Interviewer: What is the target, and where does the binder sit?

Designer: The target is the UPF0235 protein GX581_07540 from Syntrophomonadaceae. The site comprises an exposed strand edge, neighbouring helices and nearby loops, and an 87-residue minibinder lays its first strand along that edge. All structures and effects on binding here are computed, with nothing measured in an assay.

Interviewer: The target sequence is: MTGHGLNLNEAAGGIRLEVKVQPRSAKNMVNGVQEGRLKLKITSPPVEGEANKMLVDYLSRLLALPKKNISIIKGDTSSHKLLEISGITREDLLSKLGLQ

The starting binder, our first reference, is: SETERKLEELADKIFDLEKELKKKYPGLEIFIIILNNSQVNILVRFKGRTLYKPFYFDIDDPESIDETVEEIRKSTIEFVEKVKALQ

Structure prediction before any mutation:
């Protein structure tokens, strides 16, 4: 194990991934894993909708996936979110998140 | 905490590096993944190509952060120049 501890669950619609989002940051970045969740810093203010859009935009570019492949399943208004990501293997996802 | 502040310093310097390199290499992107107090992974995108590379540092050594940023710079430039050579 390369020391990440991220929980990933495969579902019919894709890979499910829990994130914790910290808004109002200086740069969009992956900031580790805690309690099975991917920690992300996002530059947008904590305005509902804008943070979610920036989160999806950032992950789309990081993972090289269309935005439509990244869905927020739960936690639209919460810093703790459940995402579902389609069109990518578990191994490729971990690699592109820098966790392998 | 002091550890968090040092990790933010590392991220800020990598961010500044990206801004500097974008002037010479338009379209370059550097994604920062700080995993813990001793490892940062960098994903570099340029002209549809991607470099993924881990870098290791000692958070308690004042020189290690700057050395790591310079290692990231060298790896990024090497990658970008290889991609340009394929064009």
């Amino acid at each position: 194990m390369t020391g990440h501890g991220l929980n990933l669950n495969e579902a019919a619609g894709g890979i499910r991934l829990e994130v914790k989002v910290q808004p109002r940051s200086a740069k969009n970045m992956v900031n580790g894993v805690q309690e099975g969740r991917l920690k992300l810093k996002i530059t947008s203010p904590p305005v509902e909708g804008e943070a979610n859009k920036m989160l999806v935009d950032y992950l789309s570019r990081l993972l090289a996936l269309p935005k439509k492949n990244i869905s927020i399943i739960k936690g639209d208004t919460s810093s703790h979110k459940l995402l579902e990501i389609s069109g990518i293997t578990r191994e490729d996802l971990l690699s592109k998140l820098g966790l392998q | 905490s002091e550890t968090e502040r040092k990790l933010e310093e590392l991220a800020d310097k990598i961010f500044d590096l990206e801004k500097e390199l974008k002037k010479k290499y338009p379209g370059l992107e550097i994604f920062i993944i700080i995993l813990n107090n001793s490892q940062v992974n960098i994903l570099v995108r340029f002209k549809g190509r991607t470099l993924y590379k881990p870098f290791y540092f000692d958070i308690d050594d004042p020189e290690s952060i700057d050395e790591t940023v310079e290692e990231i710079r060298k790896s990024t430039i090497e990658f970008v120049e290889k991609v340009k050579a394929l064009q």

Does mutating binder phenylalanine 15 to glutamine, leucine 43 to tyrosine and arginine 45 to tryptophan reduce affinity?

Designer: Yes, predicted affinity drops sharply, so the reference stays. In it, binder Phe15 lies against target Lys27. On the binder's second strand, Leu43 meets target Lys96, and Arg45 hydrogen-bonds to the backbone of target Arg61 and Leu62. Two large rings may crowd that area, but the design has no reliable pose and no single mutation can be blamed.

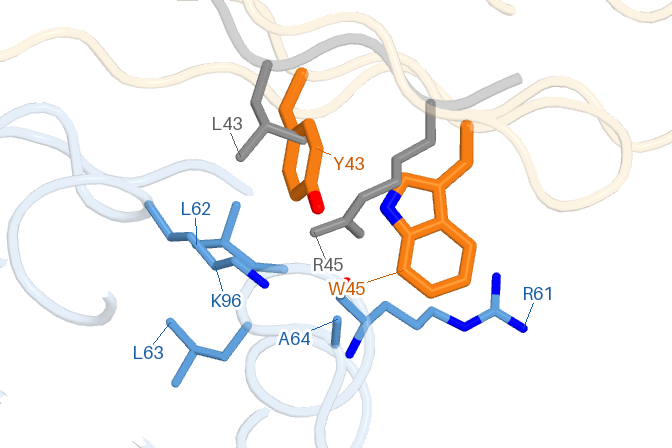
Binder arginine 45 to tryptophan and leucine 43 to tyrosine near target Arg61, Leu62 and Lys96, with old side chains gray, new ones orange and target residues blue. These views use one predicted model apiece and draw its polar contacts as dashes; some don't hold up in repeat predictions, and the text doesn't count them.

Interviewer: What's glutamate 8 to tyrosine likely to do to binding?

Designer: Likely diminish it greatly. Glu8, on the binder's first helix, forms a salt bridge with target Lys41. Tyrosine removes the charge and adds bulk, and either could hurt, though the new complex is too uncertain to tell.

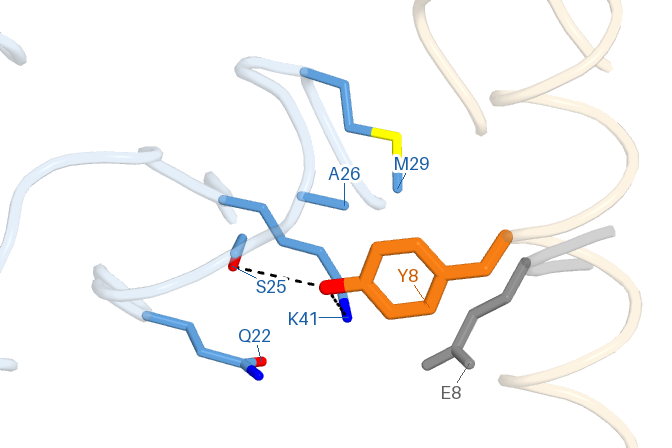
Binder glutamate 8 to tyrosine near target Met29 and Lys41.

Interviewer: Would you expect arginine 45 to leucine to destabilise the complex?

Designer: Yes, the complex is predicted to be less stable. Binder Arg45 sits near the like charge of target Lys96, but it also donates hydrogen bonds to the target backbone at Arg61 and Leu62. The leucine design cannot be placed reliably; presumably losing those bonds outweighs any relief from repulsion.

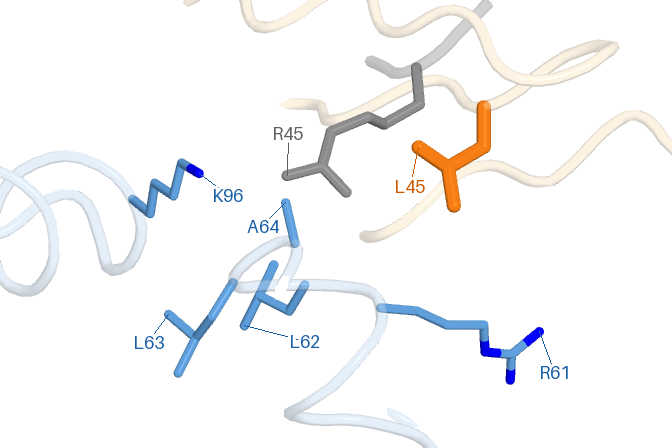
Binder arginine 45 to leucine near target Arg61, Leu62 and Lys96.

Interviewer: Should I prioritize leucine 35 to phenylalanine when choosing binders to make?

Designer: No, deprioritize it; predicted binding falls steeply. Leu35, on the binder's first strand, rests against Gly98 and Leu99 in the target's tail. A rigid ring may fit poorly there, although no dependable pose confirms that.

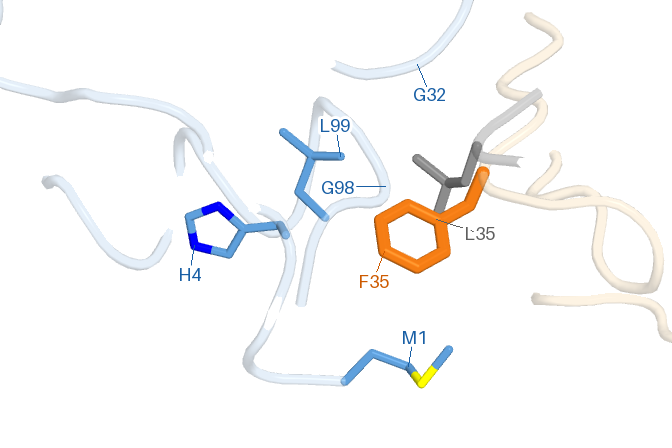
Binder leucine 35 to phenylalanine near target His4, Gly98 and Leu99.

Interviewer: Would glutamate 18 to tyrosine, isoleucine 33 to leucine and isoleucine 34 to arginine together count as affinity maturation?

Designer: No, they severely erode predicted affinity. Binder Glu18 pairs with target Lys27, and binder Ile33 touches target Val30 and Leu97. Binder Ile34 covers target Met29 while its backbone bonds to target Val30 and Gly32. Losing a salt bridge and putting charge beside methionine are plausible costs, but the new arrangement is unresolved.

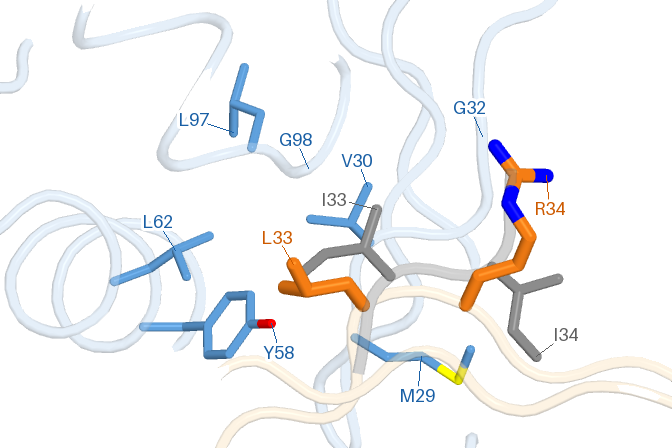
Binder isoleucine 33 to leucine and isoleucine 34 to arginine near target Met29, Val30 and Leu97.

Interviewer: With isoleucine 34 to leucine, does the design bind more tightly or more loosely than the reference?

Designer: More tightly, by prediction, and it becomes the reference. Binder Leu34 keeps the contact with target Met29 and the backbone bonds to target Val30 and Gly32. The unchanged contacts don't explain the gain; perhaps branching farther from the backbone gives a more comfortable fit.

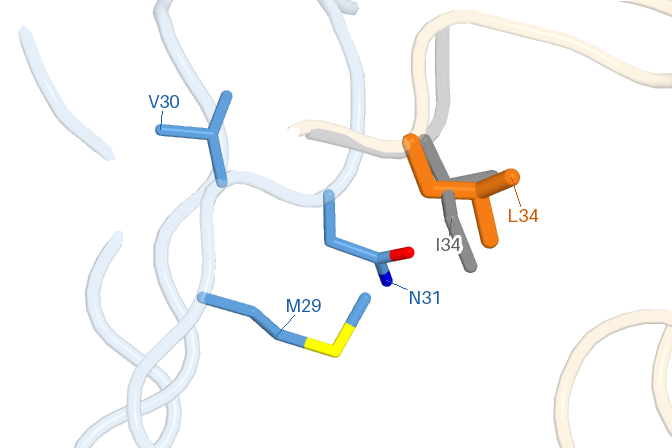
Binder isoleucine 34 to leucine near target Met29, Val30 and Asn31.

Interviewer: Does phenylalanine 31 to isoleucine reduce affinity?

Designer: Yes, computed affinity decreases markedly. Phe31 reaches from the binder's first strand to Tyr58, Arg61 and Leu62 on a target helix. No trustworthy pose emerges with isoleucine, which is also hydrophobic but probably lacks the reach and flat surface to cover that patch.

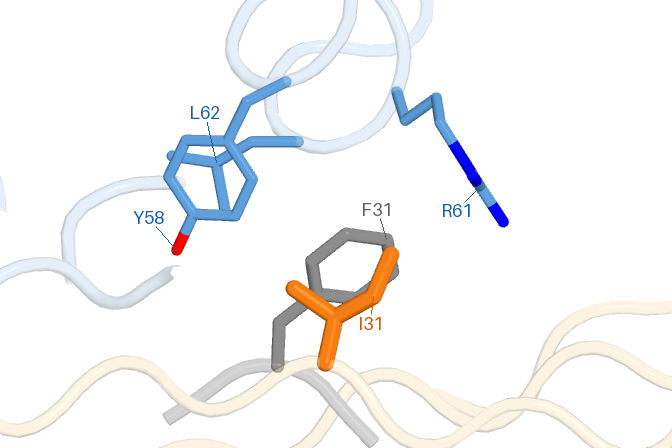
Binder phenylalanine 31 to isoleucine near target Tyr58, Arg61 and Leu62.

Interviewer: What's glutamate 29 to lysine likely to do?

Designer: It is expected to diminish binding. Glu29, on the same binder strand, makes a salt bridge with target Arg61. Reversing the charge would plausibly turn attraction into repulsion, though the lysine's placement is uncertain.

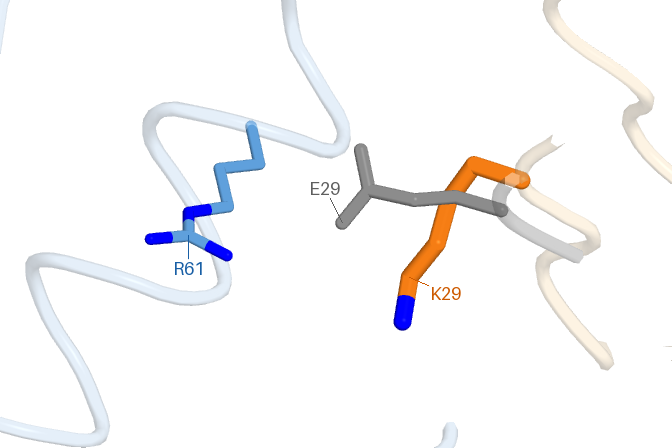
Binder glutamate 29 to lysine near target Arg61.

Interviewer: Would you expect tyrosine 52 to isoleucine to destabilise the complex?

Designer: No, the modelled complex is stabilised, so the reference now carries both Leu34 and Ile52. On the binder's third strand, Tyr52 touches target Gly98, whereas Ile52 meets target Lys96. Isoleucine favors strands and may sit well against the hydrocarbon part of that lysine.

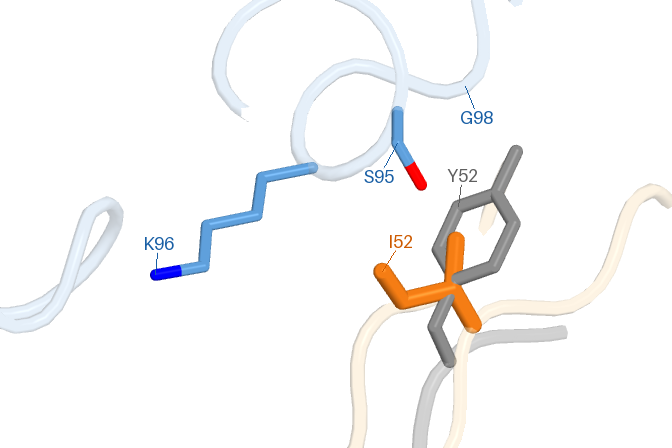
Binder tyrosine 52 to isoleucine near target Ser95, Lys96 and Gly98.

Interviewer: Should I prioritize leucine 35 to arginine?

Designer: No particular reason; predicted binding is about unchanged, and the reference stays. Binder Leu35 now lies between target His4 and Leu99. Arginine keeps Leu99, loses His4 and hydrogen-bonds to the backbone of target Gly98, while binder Leu34 gains contact with target Asn31. These exchanges may roughly cancel.

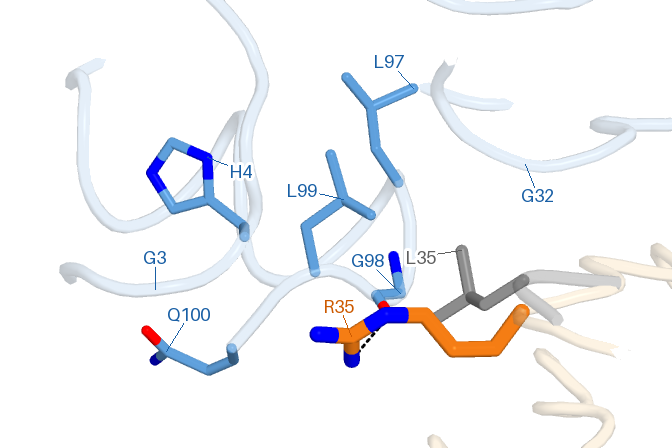
Binder leucine 35 to arginine near target His4, Gly98 and Leu99.

Interviewer: Would combining phenylalanine 15 to serine, leucine 35 to glutamine and leucine 43 to aspartate mature affinity?

Designer: No, predicted affinity erodes badly. Binder Ser15 still meets target Lys27, and binder Gln35 trades target His4 and Leu99 for a hydrogen bond to the Gly98 backbone. Binder Asp43 loses target Lys96 and only grazes Leu62. Contacts gained elsewhere don't compensate. Replacing hydrophobic surface with polar groups may be costly, but the mutations' effects can't be separated.

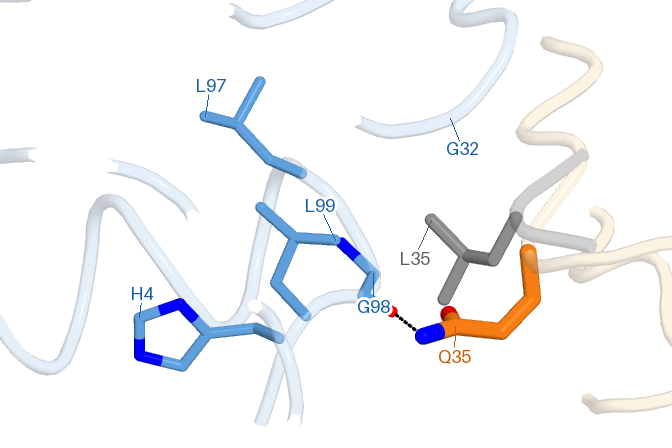
Binder leucine 35 to glutamine near target His4, Gly98 and Leu99.

Interviewer: Is binding tighter or looser with isoleucine 32 to valine, leucine 34 to glycine and isoleucine 52 to tyrosine?

Designer: Far looser, the prediction says, with no settled pose. Binder Ile32 and Leu34 both touch target Met29 and bond to the target strand's backbone. Shrinking them probably uncovers Met29, and glycine may make the strand too flexible. Tyrosine at binder position 52 also undoes an earlier gain.

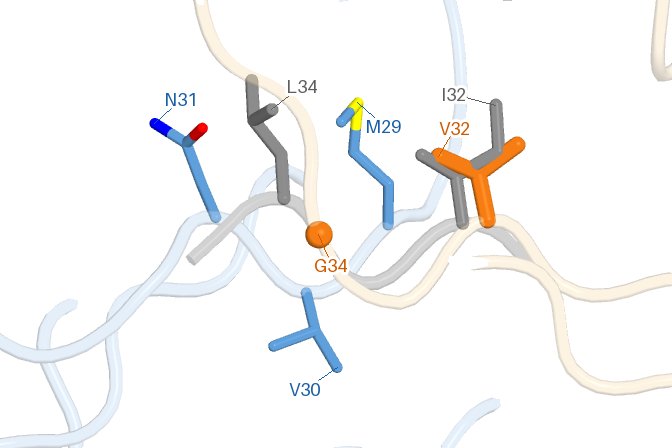
Binder isoleucine 32 to valine and leucine 34 to glycine near target Met29, Val30 and Asn31.

Interviewer: Does isoleucine 33 to leucine alone reduce affinity?

Designer: No, predicted affinity seems steady, and the mutation isn't carried forward here. Binder Leu33 keeps target Val30 and Leu97 and adds Leu62 and Gly98, while binder Ile52 picks up target Ser95. Touching more residues doesn't necessarily improve a design.

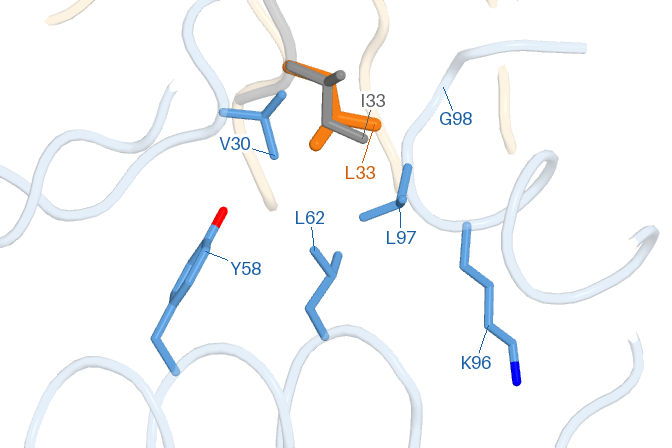
Binder isoleucine 33 to leucine near target Val30, Leu62, Leu97 and Gly98.

Interviewer: What's phenylalanine 15 to aspartate likely to do to binding?

Designer: Likely very little, so the reference holds. Binder Asp15 lies against target Lys27 as the ring does, suggesting this helix position needs no aromatic group. The salt bridge from binder Glu8 to target Lys41 disappears, which might offset any benefit from the new negative charge.

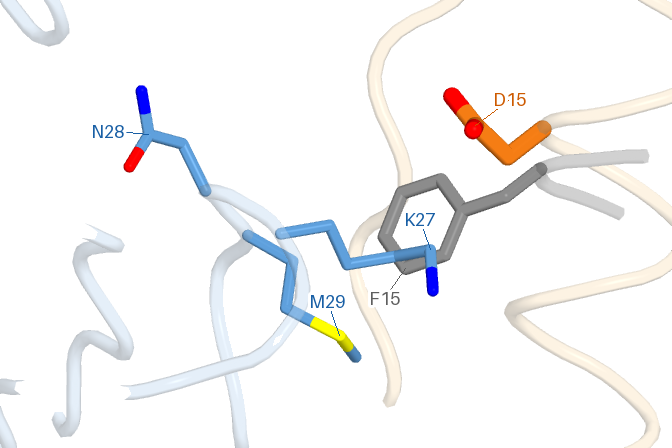
Binder phenylalanine 15 to aspartate near target Lys27, Asn28 and Met29.

Interviewer: Would phenylalanine 15 to methionine, leucine 35 to proline and asparagine 36 to serine destabilise the complex?

Designer: Yes, strong destabilisation is predicted. Binder Met15 keeps target Lys27, but binder Pro35 meets target Met29 instead of His4 and Leu99, and binder Ser36 loses asparagine's faint contact with His4. Binder Leu34 shifts from target Met29 to Gly32 and Gly98, while binder Glu8 and Ala11 lose their partners. Proline suits strands poorly, so it may drive this slippage, though it isn't tested alone.

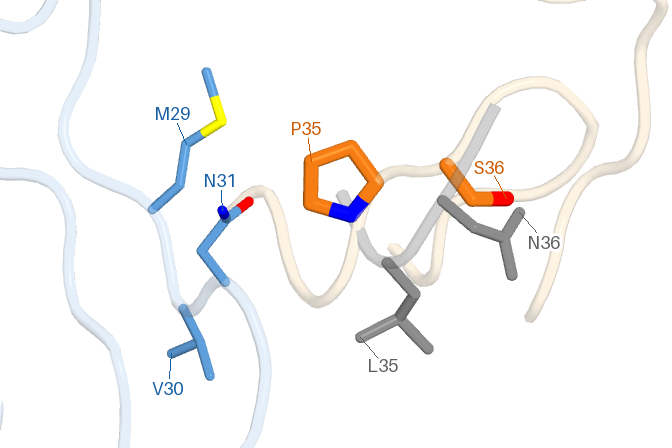
Binder leucine 35 to proline and asparagine 36 to serine near target Met29, Val30 and Asn31, with the old binder laid onto the new pose.

Interviewer: Should I prioritize phenylalanine 15 to glutamine, isoleucine 33 to leucine and leucine 35 to arginine together?

Designer: Yes, predicted binding rises greatly, and this design becomes the reference. Binder Gln15 keeps target Lys27, binder Leu33 spans target Val30, Leu62, Leu97 and Gly98, and binder Arg35 touches both target His4 and Leu99. Binder Leu34, Asn41 and Ile52 gain contacts with target Asn31, Gly98 and Ser95, respectively. Leu33 and Arg35 are each neutral alone and Gln15 is never isolated, so the gain could come from glutamine or from the combination.

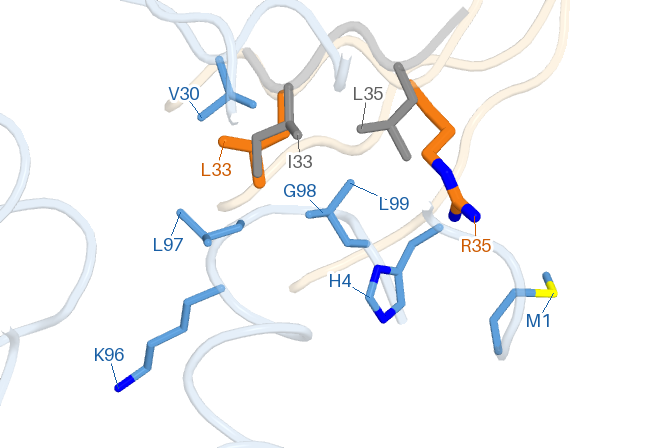
Binder isoleucine 33 to leucine and leucine 35 to arginine near target His4, Val30, Leu97 and Leu99.

Interviewer: Would leucine 34 to lysine be an affinity-maturing mutation?

Designer: No, it erodes computed affinity heavily. Binder Leu34 nestles against target Met29 and Asn31, right where the backbones pair. Lysine gives no convincing pose, perhaps because its charge is costly to shield from water there.

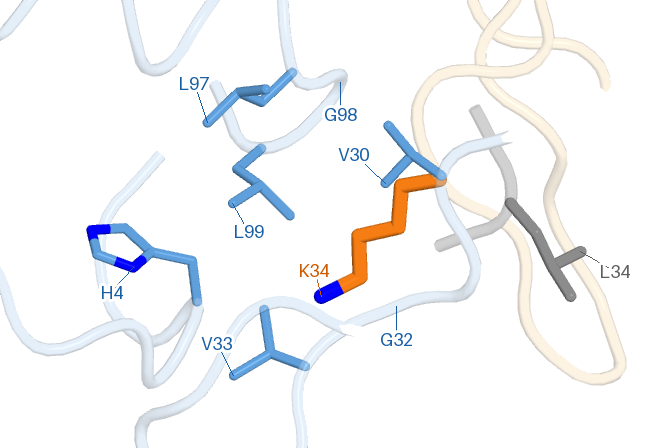
Binder leucine 34 to lysine near target Val30, Gly32 and Leu97, with the variant laid onto the earlier design's pose.

Interviewer: Which design is best overall?

Designer: The one carrying Gln15, Leu33, Leu34, Arg35 and Ile52. It is predicted to bind far better than the start, and its interface is modelled with confidence.

Its sequence is: SETERKLEELADKIQDLEKELKKKYPGLEIFILLRNNSQVNILVRFKGRTLIKPFYFDIDDPESIDETVEEIRKSTIEFVEKVKALQ

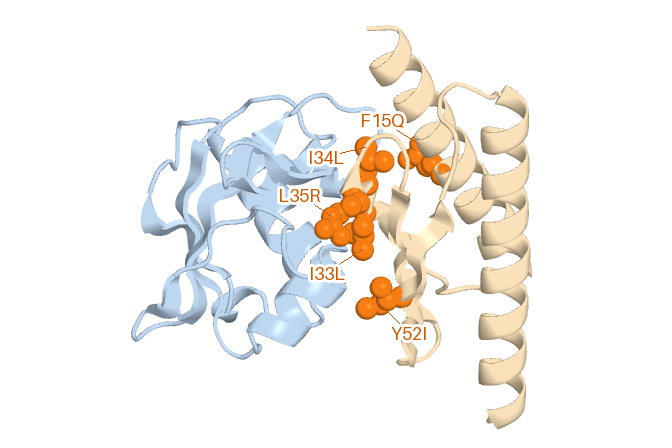
The whole final complex, with the target pale blue, the binder pale orange and side chains that differ from the start as orange spheres.

Interviewer: What does this target want from a binder?

Designer: The predictions favor a strand that pairs with the target backbone at Val30 and Gly32 and carries well-fitted hydrophobic side chains. That means phenylalanine at binder position 31 for the target helix, aliphatic residues at 32 and 33, and leucine at 34 over target Met29. Binder position 35 accepts leucine or arginine, and isoleucine is preferred to tyrosine at 52, where it joins Leu43 against target Lys96.

Around that core, they favor binder Glu8 and Glu29 facing target Lys41 and Arg61, and binder Arg45 bonding to the target helix's backbone. Binder position 15 tolerates polar residues, and the best design combines glutamine there with Leu33 and Arg35.

They disfavor removing those charged partners, replacing the ring at 31 with isoleucine, or putting lysine at 34 or phenylalanine at 35. Glycine or arginine at 34, proline at 35 and aspartate or tyrosine at 43 also look risky, though that evidence comes only from combined mutations.